# Variants of a minibinder against the exodeoxyribonuclease 7 small subunit

A phenylalanine stood out on the helical surface of the target, the small subunit of bacterial exodeoxyribonuclease 7, with hydrophobic side chains from an 80-residue minibinder gathered around its ring.

Target sequence: MTKTTKKKTVSKSKFNFAEAFAELEKITEEFENETVDLEAGLKKFERGLELASELKTRLKEVENKVEIIKKKFED

Starting binder: SPAVMRLMVRLFAFLRLLRRMFRRLLRAGPGNSRAARRIRRLLGEIDRLMAEVEAEYRAAGGTSPTLRREARATARRIQQ

Structure prediction before any mutation:
Amino acid sequence: MTKTTKKKTVSKSKFNFAEAFAELEKITEEFENETVDLEAGLKKFERGLELASELKTRLKEVENKVEIIKKKFED
Amino acid sequence: SPAVMRLMVRLFAFLRLLRRMFRRLLRAGPGNSRAARRIRRLLGEIDRLMAEVEAEYRAAGGTSPTLRREARATARRIQQ
């Protein structure tokens, strides 16, 4: 038995709902607990809105998949 | 599905919270600054997203009165 070398390749492409909601919650908490100027507040809210848009898109995708599964049980 | 619908409520609640925060931020700042113009634009995007979430919630079998009521309660809990 001679040498054997393996490399693991990990691909991370899946959206994580729990992480996205946690980040959105953190953004709102930071804003409420800090005095924020317009520029700093704007950046936080731009990130929050980006997350919300991604969440909406992903929730629509999941609901569409659920509907496909449900139709398998209908005539 | 009920699980997806609950997450839609949660998202709608966060959008309501962000909208309130933006409105507060806009009142506190200069009326015609670069930041103020960007905040007004983001308020438009929030309103658009809220409408889209509401439409998806209805497509999933929910109603707008239910969404609004549950999101209001959820937003109150987030602010606690």

All structures were predicted, and variants were ranked by comparing their computed interfaces, with nothing measured.

That phenylalanine, target Phe45, met the binder's first helix, which also covered target Phe21, Phe31 and Ala52. The second helix ran past target Leu42 and Leu49 and formed salt bridges with target Glu46, Lys56 and Lys60.

## Trial 1: Ile46→Thr

Swapping binder Ile46 for threonine improved the modelled interface. This second-helix position loosened its contact with target Leu49, while binder Ile39 reached target Leu42 and binder Leu49 reached target Ala52. The smaller side chain may have let its neighbours settle closer. Thr46 was carried forward.

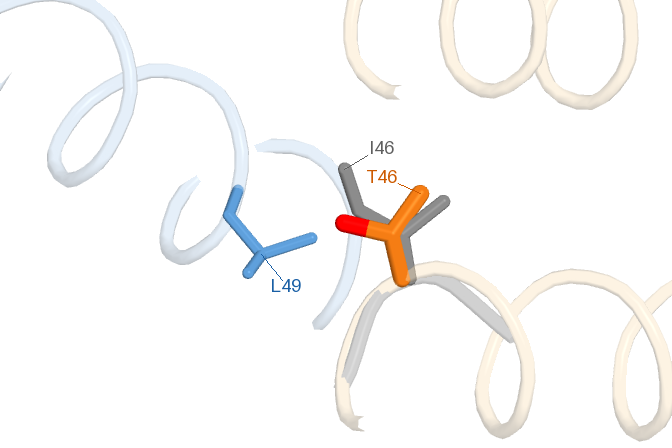
Ile46→Thr beside target Leu49, with the old side chain gray, the new one orange and the target residue blue. These views use one predicted model apiece and draw its polar contacts as dashes; the discussion ignores those that don't recur across predictions.

## Trial 2: Leu49→Ala and Glu52→Met

With Leu49→Ala and Glu52→Met in the binder's second helix, the modelled interface deteriorated sharply. The leucine had rested against target Ala52, Ser53 and Lys56, and the glutamate had paired with that lysine. The variant could not be placed reliably. Lost bulk, lost charge or both may have been responsible, and neither swap was kept.

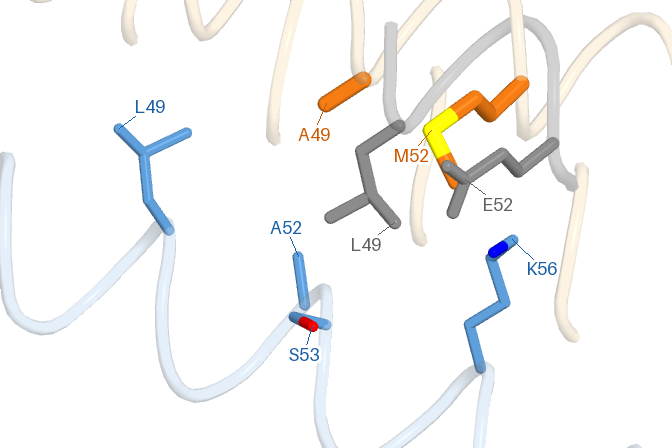
Leu49→Ala and Glu52→Met with target Leu49, Ala52, Ser53 and Lys56.

## Trial 3: Leu15→Glu

The modelled interface deteriorated greatly when binder Leu15 became glutamate. The first-helix leucine had covered target Ala52, whereas glutamate found no stable partner. The binder shifted, its Ser1 losing a backbone hydrogen bond to target Glu63 and its Val4 leaving target Leu59 and Val62. Burying a charge against a nonpolar patch was probably too costly, and leucine stayed.

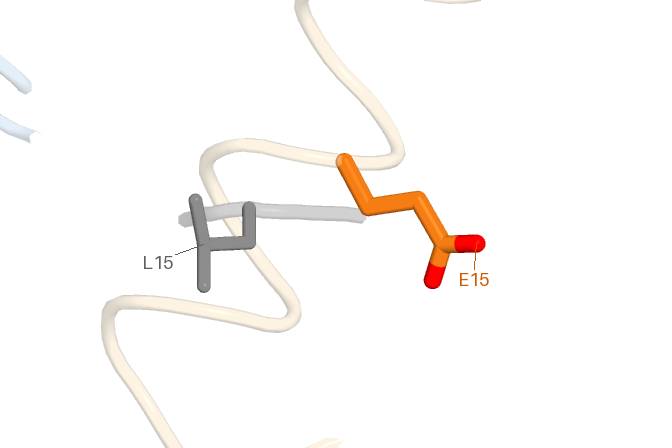
Leu15→Glu, with the old binder laid onto the new pose.

## Trial 4: Gly29→Ala and Leu42→Met

Together, the binder swaps Gly29→Ala and Leu42→Met improved the modelled interface. In the loop, alanine reached target Leu38, where glycine had made no lasting contact. In the second helix, methionine kept leucine's contact with target Glu46 but lost target Leu49. The added loop methyl may have helped, though neither swap was tested alone. Both were carried forward.

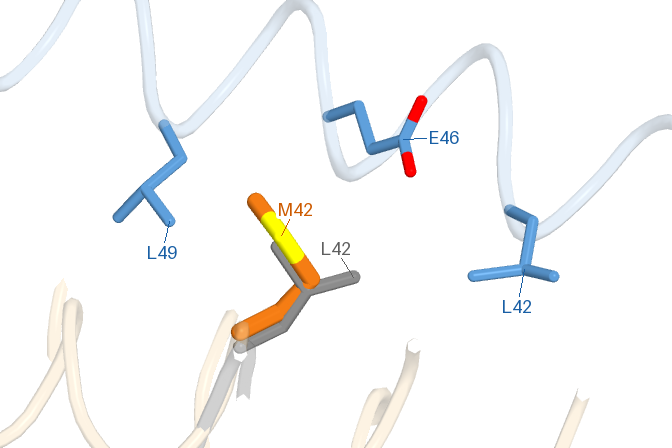
Leu42→Met with target Leu42, Glu46 and Leu49.

## Trial 5: Leu15→Ala and Arg24→Pro

Leu15→Ala and Arg24→Pro, both in the binder's first helix, made the modelled interface deteriorate severely. Leucine had contacted target Ala52 and arginine target Phe31, but the variant had no dependable placement. Proline could have disrupted the helix, and alanine could have left a hydrophobic gap. Their effects were inseparable, and both were dropped.

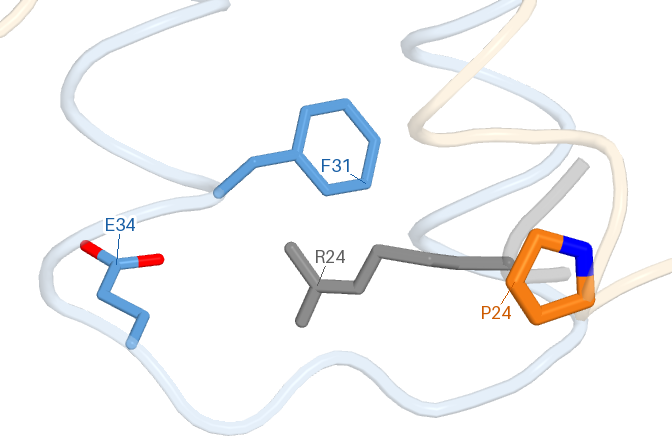
Arg24→Pro near target Phe31 and Glu34.

## Trial 6: Phe22→Gly

Replacing binder Phe22 with glycine improved the modelled interface. The first-helix ring had leaned on target Phe45, which glycine only grazed. However, binder Leu18 gained target Leu49, binder Met21 gained target Lys44, and binder Met42 reached Phe45 itself. Although glycine usually destabilizes helices, removing the ring may have let the surrounding side chains fit better. Gly22 joined the best design so far.

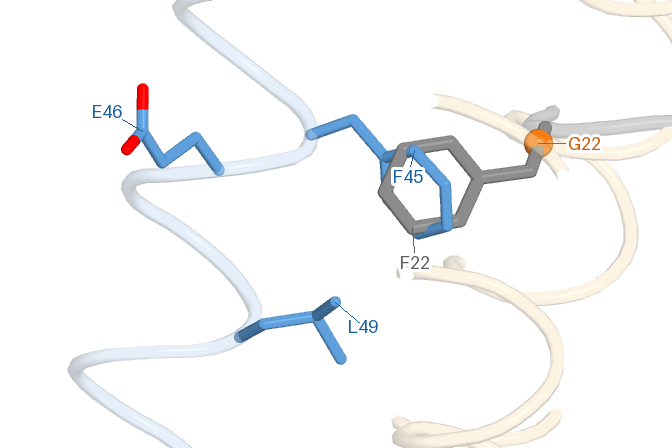
Phe22→Gly with target Phe45, Glu46 and Leu49.

## Trial 7: Ala35→Val

Ala35→Val in the binder's second helix left the modelled interface about the same. Alanine had skimmed target Leu38 and Leu42. Valine engaged Leu38 more fully, but binder Ala29 lost that residue, suggesting that one contact simply replaced another. Alanine was retained.

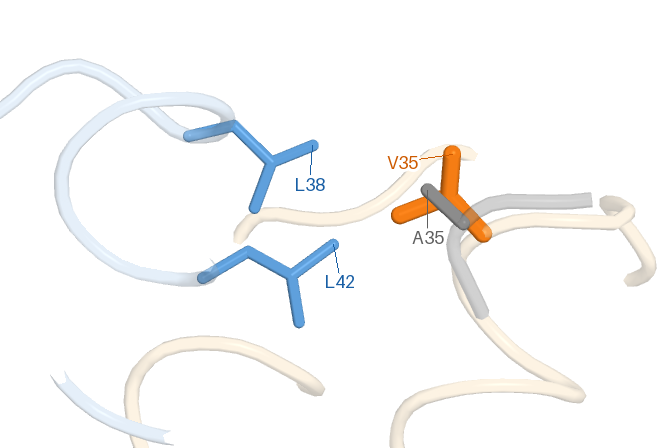
Ala35→Val beside target Leu38 and Leu42.

## Trial 8: Pro30→Ser

The modelled interface held steady when binder Pro30 became serine. The loop proline had only brushed target Leu38, and serine had no consistent partner. This position apparently contributed little, and the swap was not kept.

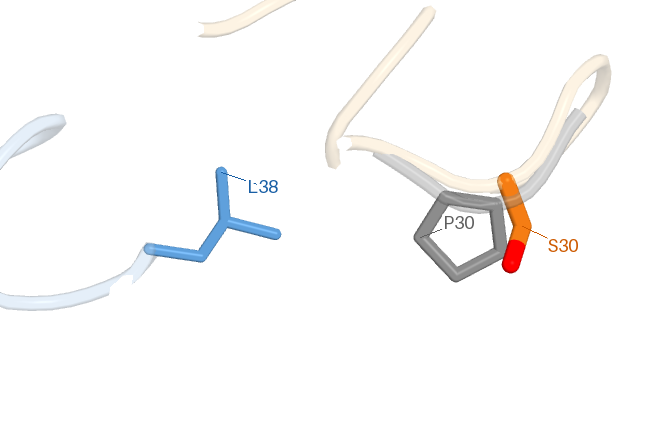
Pro30→Ser near target Leu38.

## Trial 9: Leu15→Met and Leu49→Thr

Combining Leu15→Met and Leu49→Thr in the binder made little difference to the modelled interface. Methionine covered target Ala52 as leucine had, consistent with a need for sizeable nonpolar side chains there. Threonine loosened leucine's contact with target Ser53 and lightly met target Lys56. Neither was carried forward.

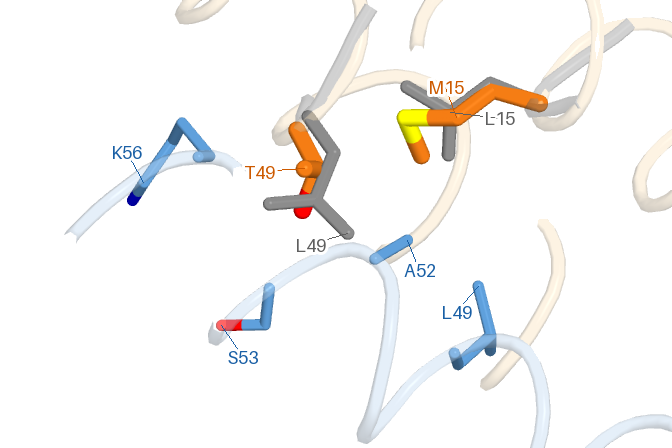
Leu15→Met and Leu49→Thr with target Leu49, Ala52, Ser53 and Lys56.

## Trial 10: Leu18→Met

After Leu18→Met in the binder's first helix, the modelled interface was essentially unchanged. Both side chains lay against target Phe45, Gly48 and Leu49, although binder Thr46 lost target Leu49. Methionine seemed to fill the same hydrophobic space without advantage, so leucine remained.

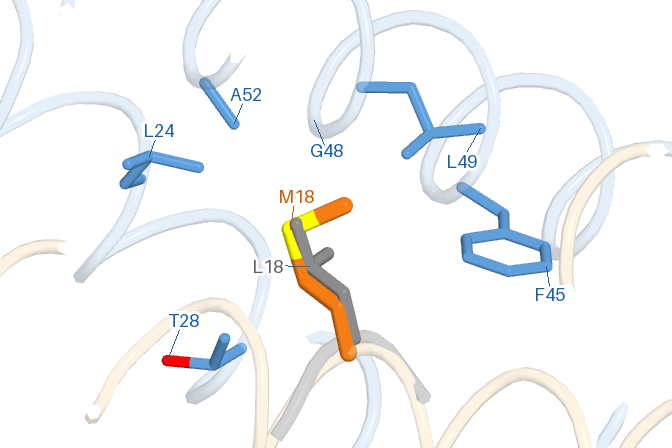
Leu18→Met among target residues including Phe45, Gly48 and Leu49.

## Trial 11: Ile39→Leu

Exchanging binder Ile39 for leucine left the modelled interface level with the best design so far. This second-helix position kept target Leu42 and added target Phe45, while binder Leu18 lost target Leu49. The gain and loss may have cancelled, and isoleucine stayed.

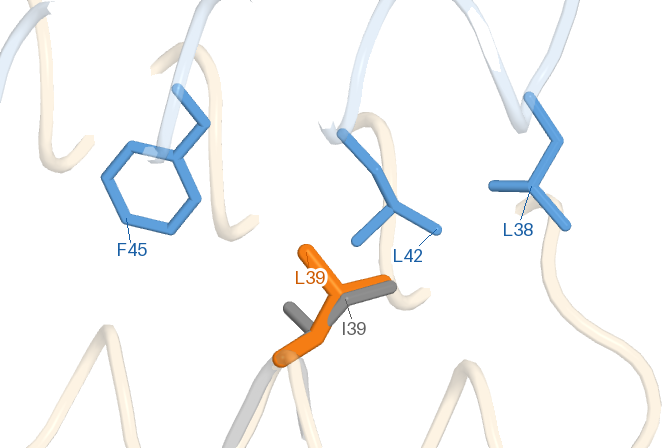
Ile39→Leu with target Leu38, Leu42 and Phe45.

## Trial 12: Phe14→Tyr and Met42→Phe

The binder swaps Phe14→Tyr and Met42→Phe had no clear effect on the modelled interface. Tyrosine kept target Phe21, Leu24 and Glu25 and added Thr28. The new phenylalanine kept target Phe45, Glu46 and Leu49 and added Leu42. Meanwhile, binder Leu18 lost target Leu49 and binder Met21 lost target Thr28, so the extra bulk perhaps just redistributed contacts. Both swaps were set aside.

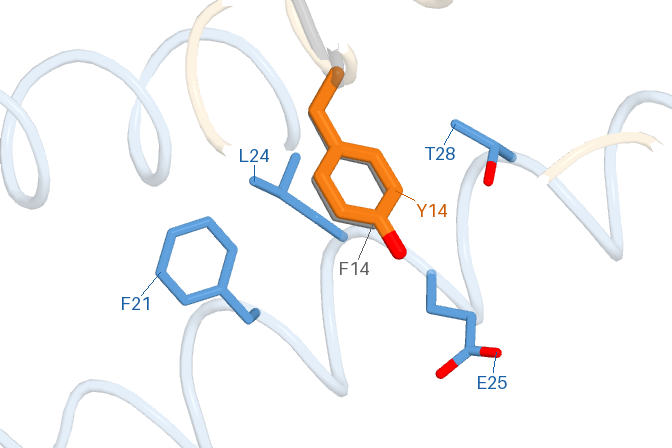
Phe14→Tyr with target Phe21, Leu24, Glu25 and Thr28.

## Trial 13: Glu52→Leu

With binder Glu52 changed to leucine, the modelled interface fared about as well as before. Leucine still lay along target Lys56 but gave up the salt bridge, and binder Ala60 lost target Glu63. The charge pair looked dispensable, making its loss alone an unlikely explanation for trial 2. Glutamate was retained.

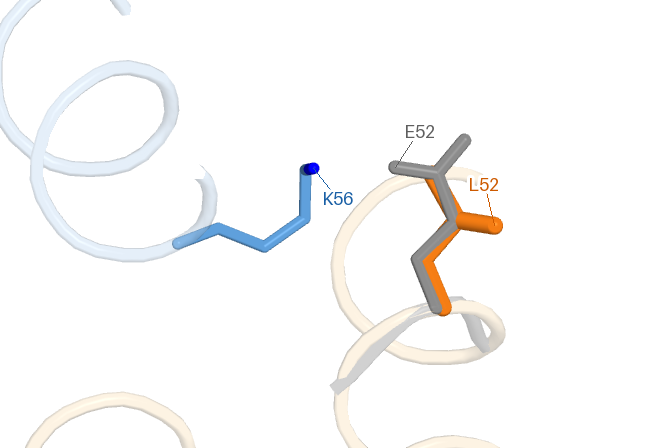
Glu52→Leu beside target Lys56.

## Trial 14: Leu11→Val

Leu11→Val in the binder's first helix scarcely altered how the modelled interface ranked. Valine held target Phe21 and Leu55 but fell short of Ala52 and Lys56. Binder Met21 lost target Thr28, while binder Leu49 picked up target Lys56, possibly compensating. The swap was not adopted.

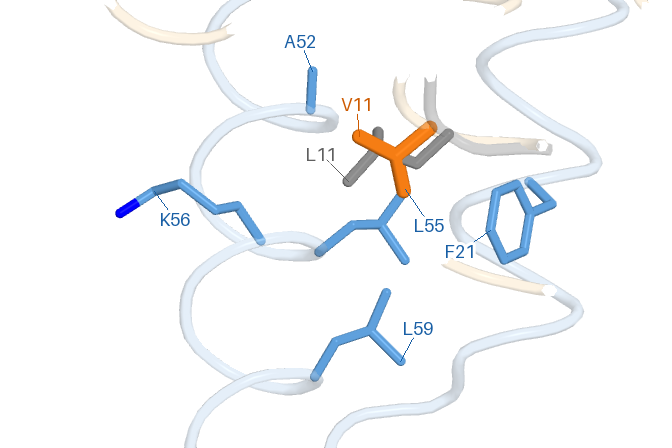
Leu11→Val with target Phe21, Ala52, Leu55, Lys56 and Leu59.

## Trial 15: Arg10→Ile

The modelled interface stayed comparable when binder Arg10 became isoleucine. This first-helix position kept target Phe21 but lost its salt bridge to target Glu25. Binder Leu7 also left Phe21, and binder Ala60 left target Glu63. The contacts did not explain why these losses were tolerated. Arginine remained.

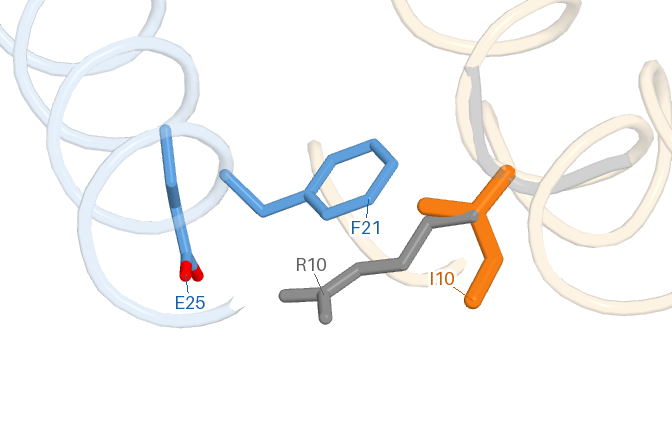
Arg10→Ile beside target Phe21 and Glu25.

## Trial 16: Arg24→Asp

Reversing a binder charge with Arg24→Asp neither improved nor worsened the modelled interface appreciably. Aspartate kept contact with target Phe31 without arginine's salt bridge to target Glu32, and binder Met21 gained target Ile27. The bridge probably added little, as is common where water competes for charges. The swap was not kept.

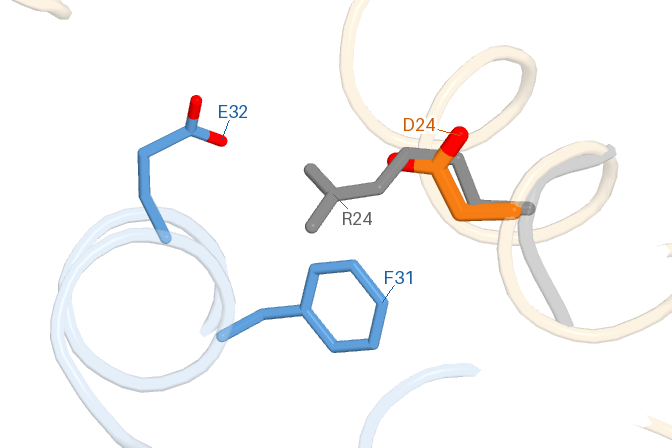
Arg24→Asp with target Phe31 and Glu32.

## Trial 17: Glu52→Asp

Shortening binder Glu52 to aspartate left the modelled interface much as it was. Both the contact and the salt bridge with target Lys56 survived, and binder Leu49 also reached that lysine. Its flexible side chain could presumably accommodate either acid. Glutamate stayed.

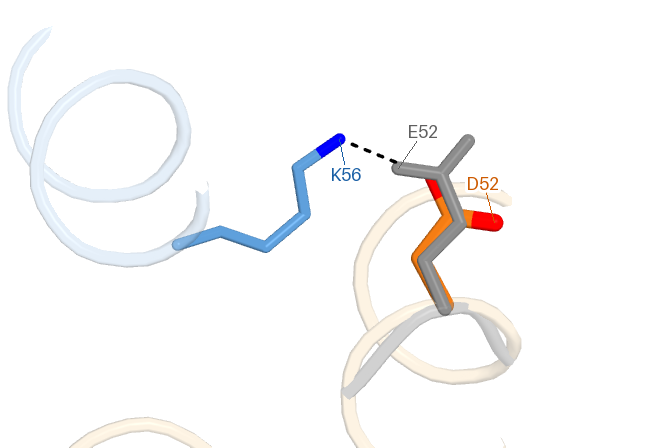
Glu52→Asp beside target Lys56.

## Trial 18: Leu7→Ala and Phe14→Leu

Leu7→Ala and Phe14→Leu in the binder's first helix brought no net change to the modelled interface. Alanine still met target Phe21 and Leu59, and leucine still met target Phe21, Leu24 and Glu25. Binder Leu18, Met21 and Ile78 gained target Leu24, Ile27 and Glu25 respectively, perhaps offsetting contacts lost at target Thr28 and Glu63. Neither swap was carried forward.

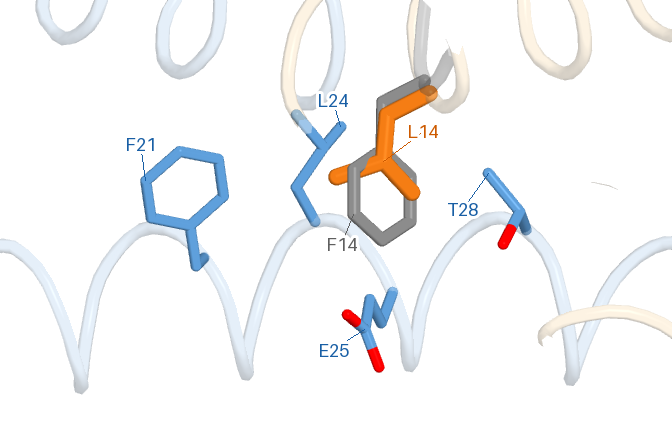
Phe14→Leu with target Phe21, Leu24, Glu25 and Thr28.

## Trial 19: Phe14→Pro and Ile78→Leu

With Phe14→Pro and Ile78→Leu in the binder, the modelled interface deteriorated steeply. Proline retained target Leu24 but lost Phe21 and Glu25, while the third-helix leucine engaged target Glu25, which isoleucine had only grazed. Binder Ser1 lost its hydrogen bond to target Glu63, and binder Leu18 traded target Leu49 for Leu24 and Thr28. Distortion of the first helix by proline was plausible, though neither swap was isolated. Both were dropped.

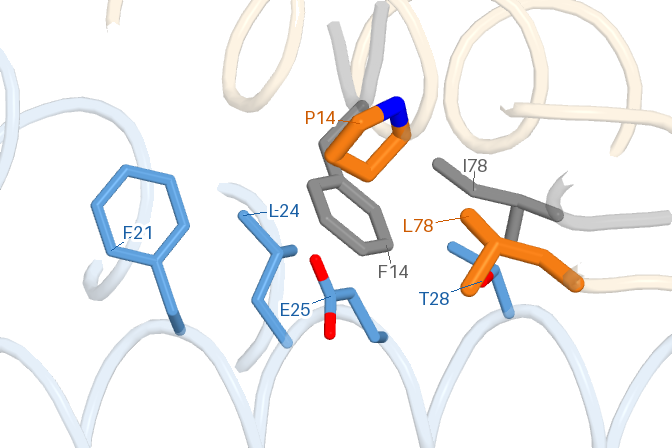
Phe14→Pro and Ile78→Leu with target Phe21, Leu24, Glu25 and Thr28.

## The final design: Phe22→Gly, Gly29→Ala, Leu42→Met and Ile46→Thr

The design from trial 6 was the best overall, with a confidently predicted interface that ranked far above the start.

Final binder: SPAVMRLMVRLFAFLRLLRRMGRRLLRAAPGNSRAARRIRRMLGETDRLMAEVEAEYRAAGGTSPTLRREARATARRIQQ

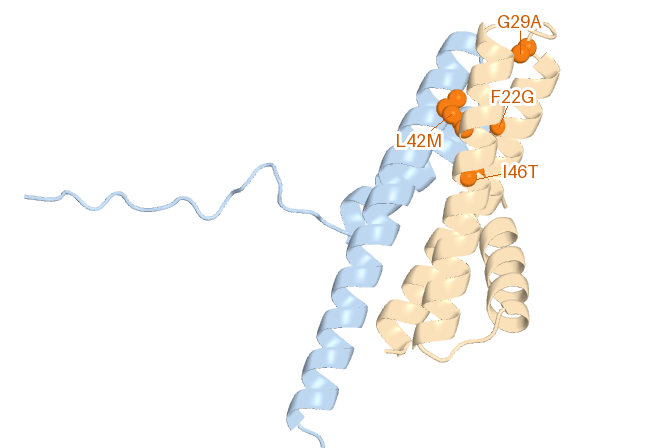
The final complex, with the target pale blue, the binder pale orange and the side chains that differ from the start as orange spheres.

## What the predictions favored

The predictions favored a hydrophobic face on the binder's first helix, with Leu7, Leu11 and Phe14 around target Phe21, binder Leu15 over target Ala52, and binder Leu18, Met21 and Leu25 around target Phe45. Several nonpolar replacements were tolerated along this face, and position 15 suited leucine or methionine.

Near target Phe45 and Leu49, less bulk was favored at binder positions 22 and 46, where glycine and threonine apparently made room for neighbours. Binder Ala29 by target Leu38 and binder Met42 by target Phe45 were favored as a pair. Salt bridges from binder positions 10, 24 and 52 were individually dispensable.

The predictions argued most directly against an acid at binder position 15. From paired swaps only, they also cautioned against proline at positions 14 and 24, and against trimming binder Leu15 or Leu49 to alanine.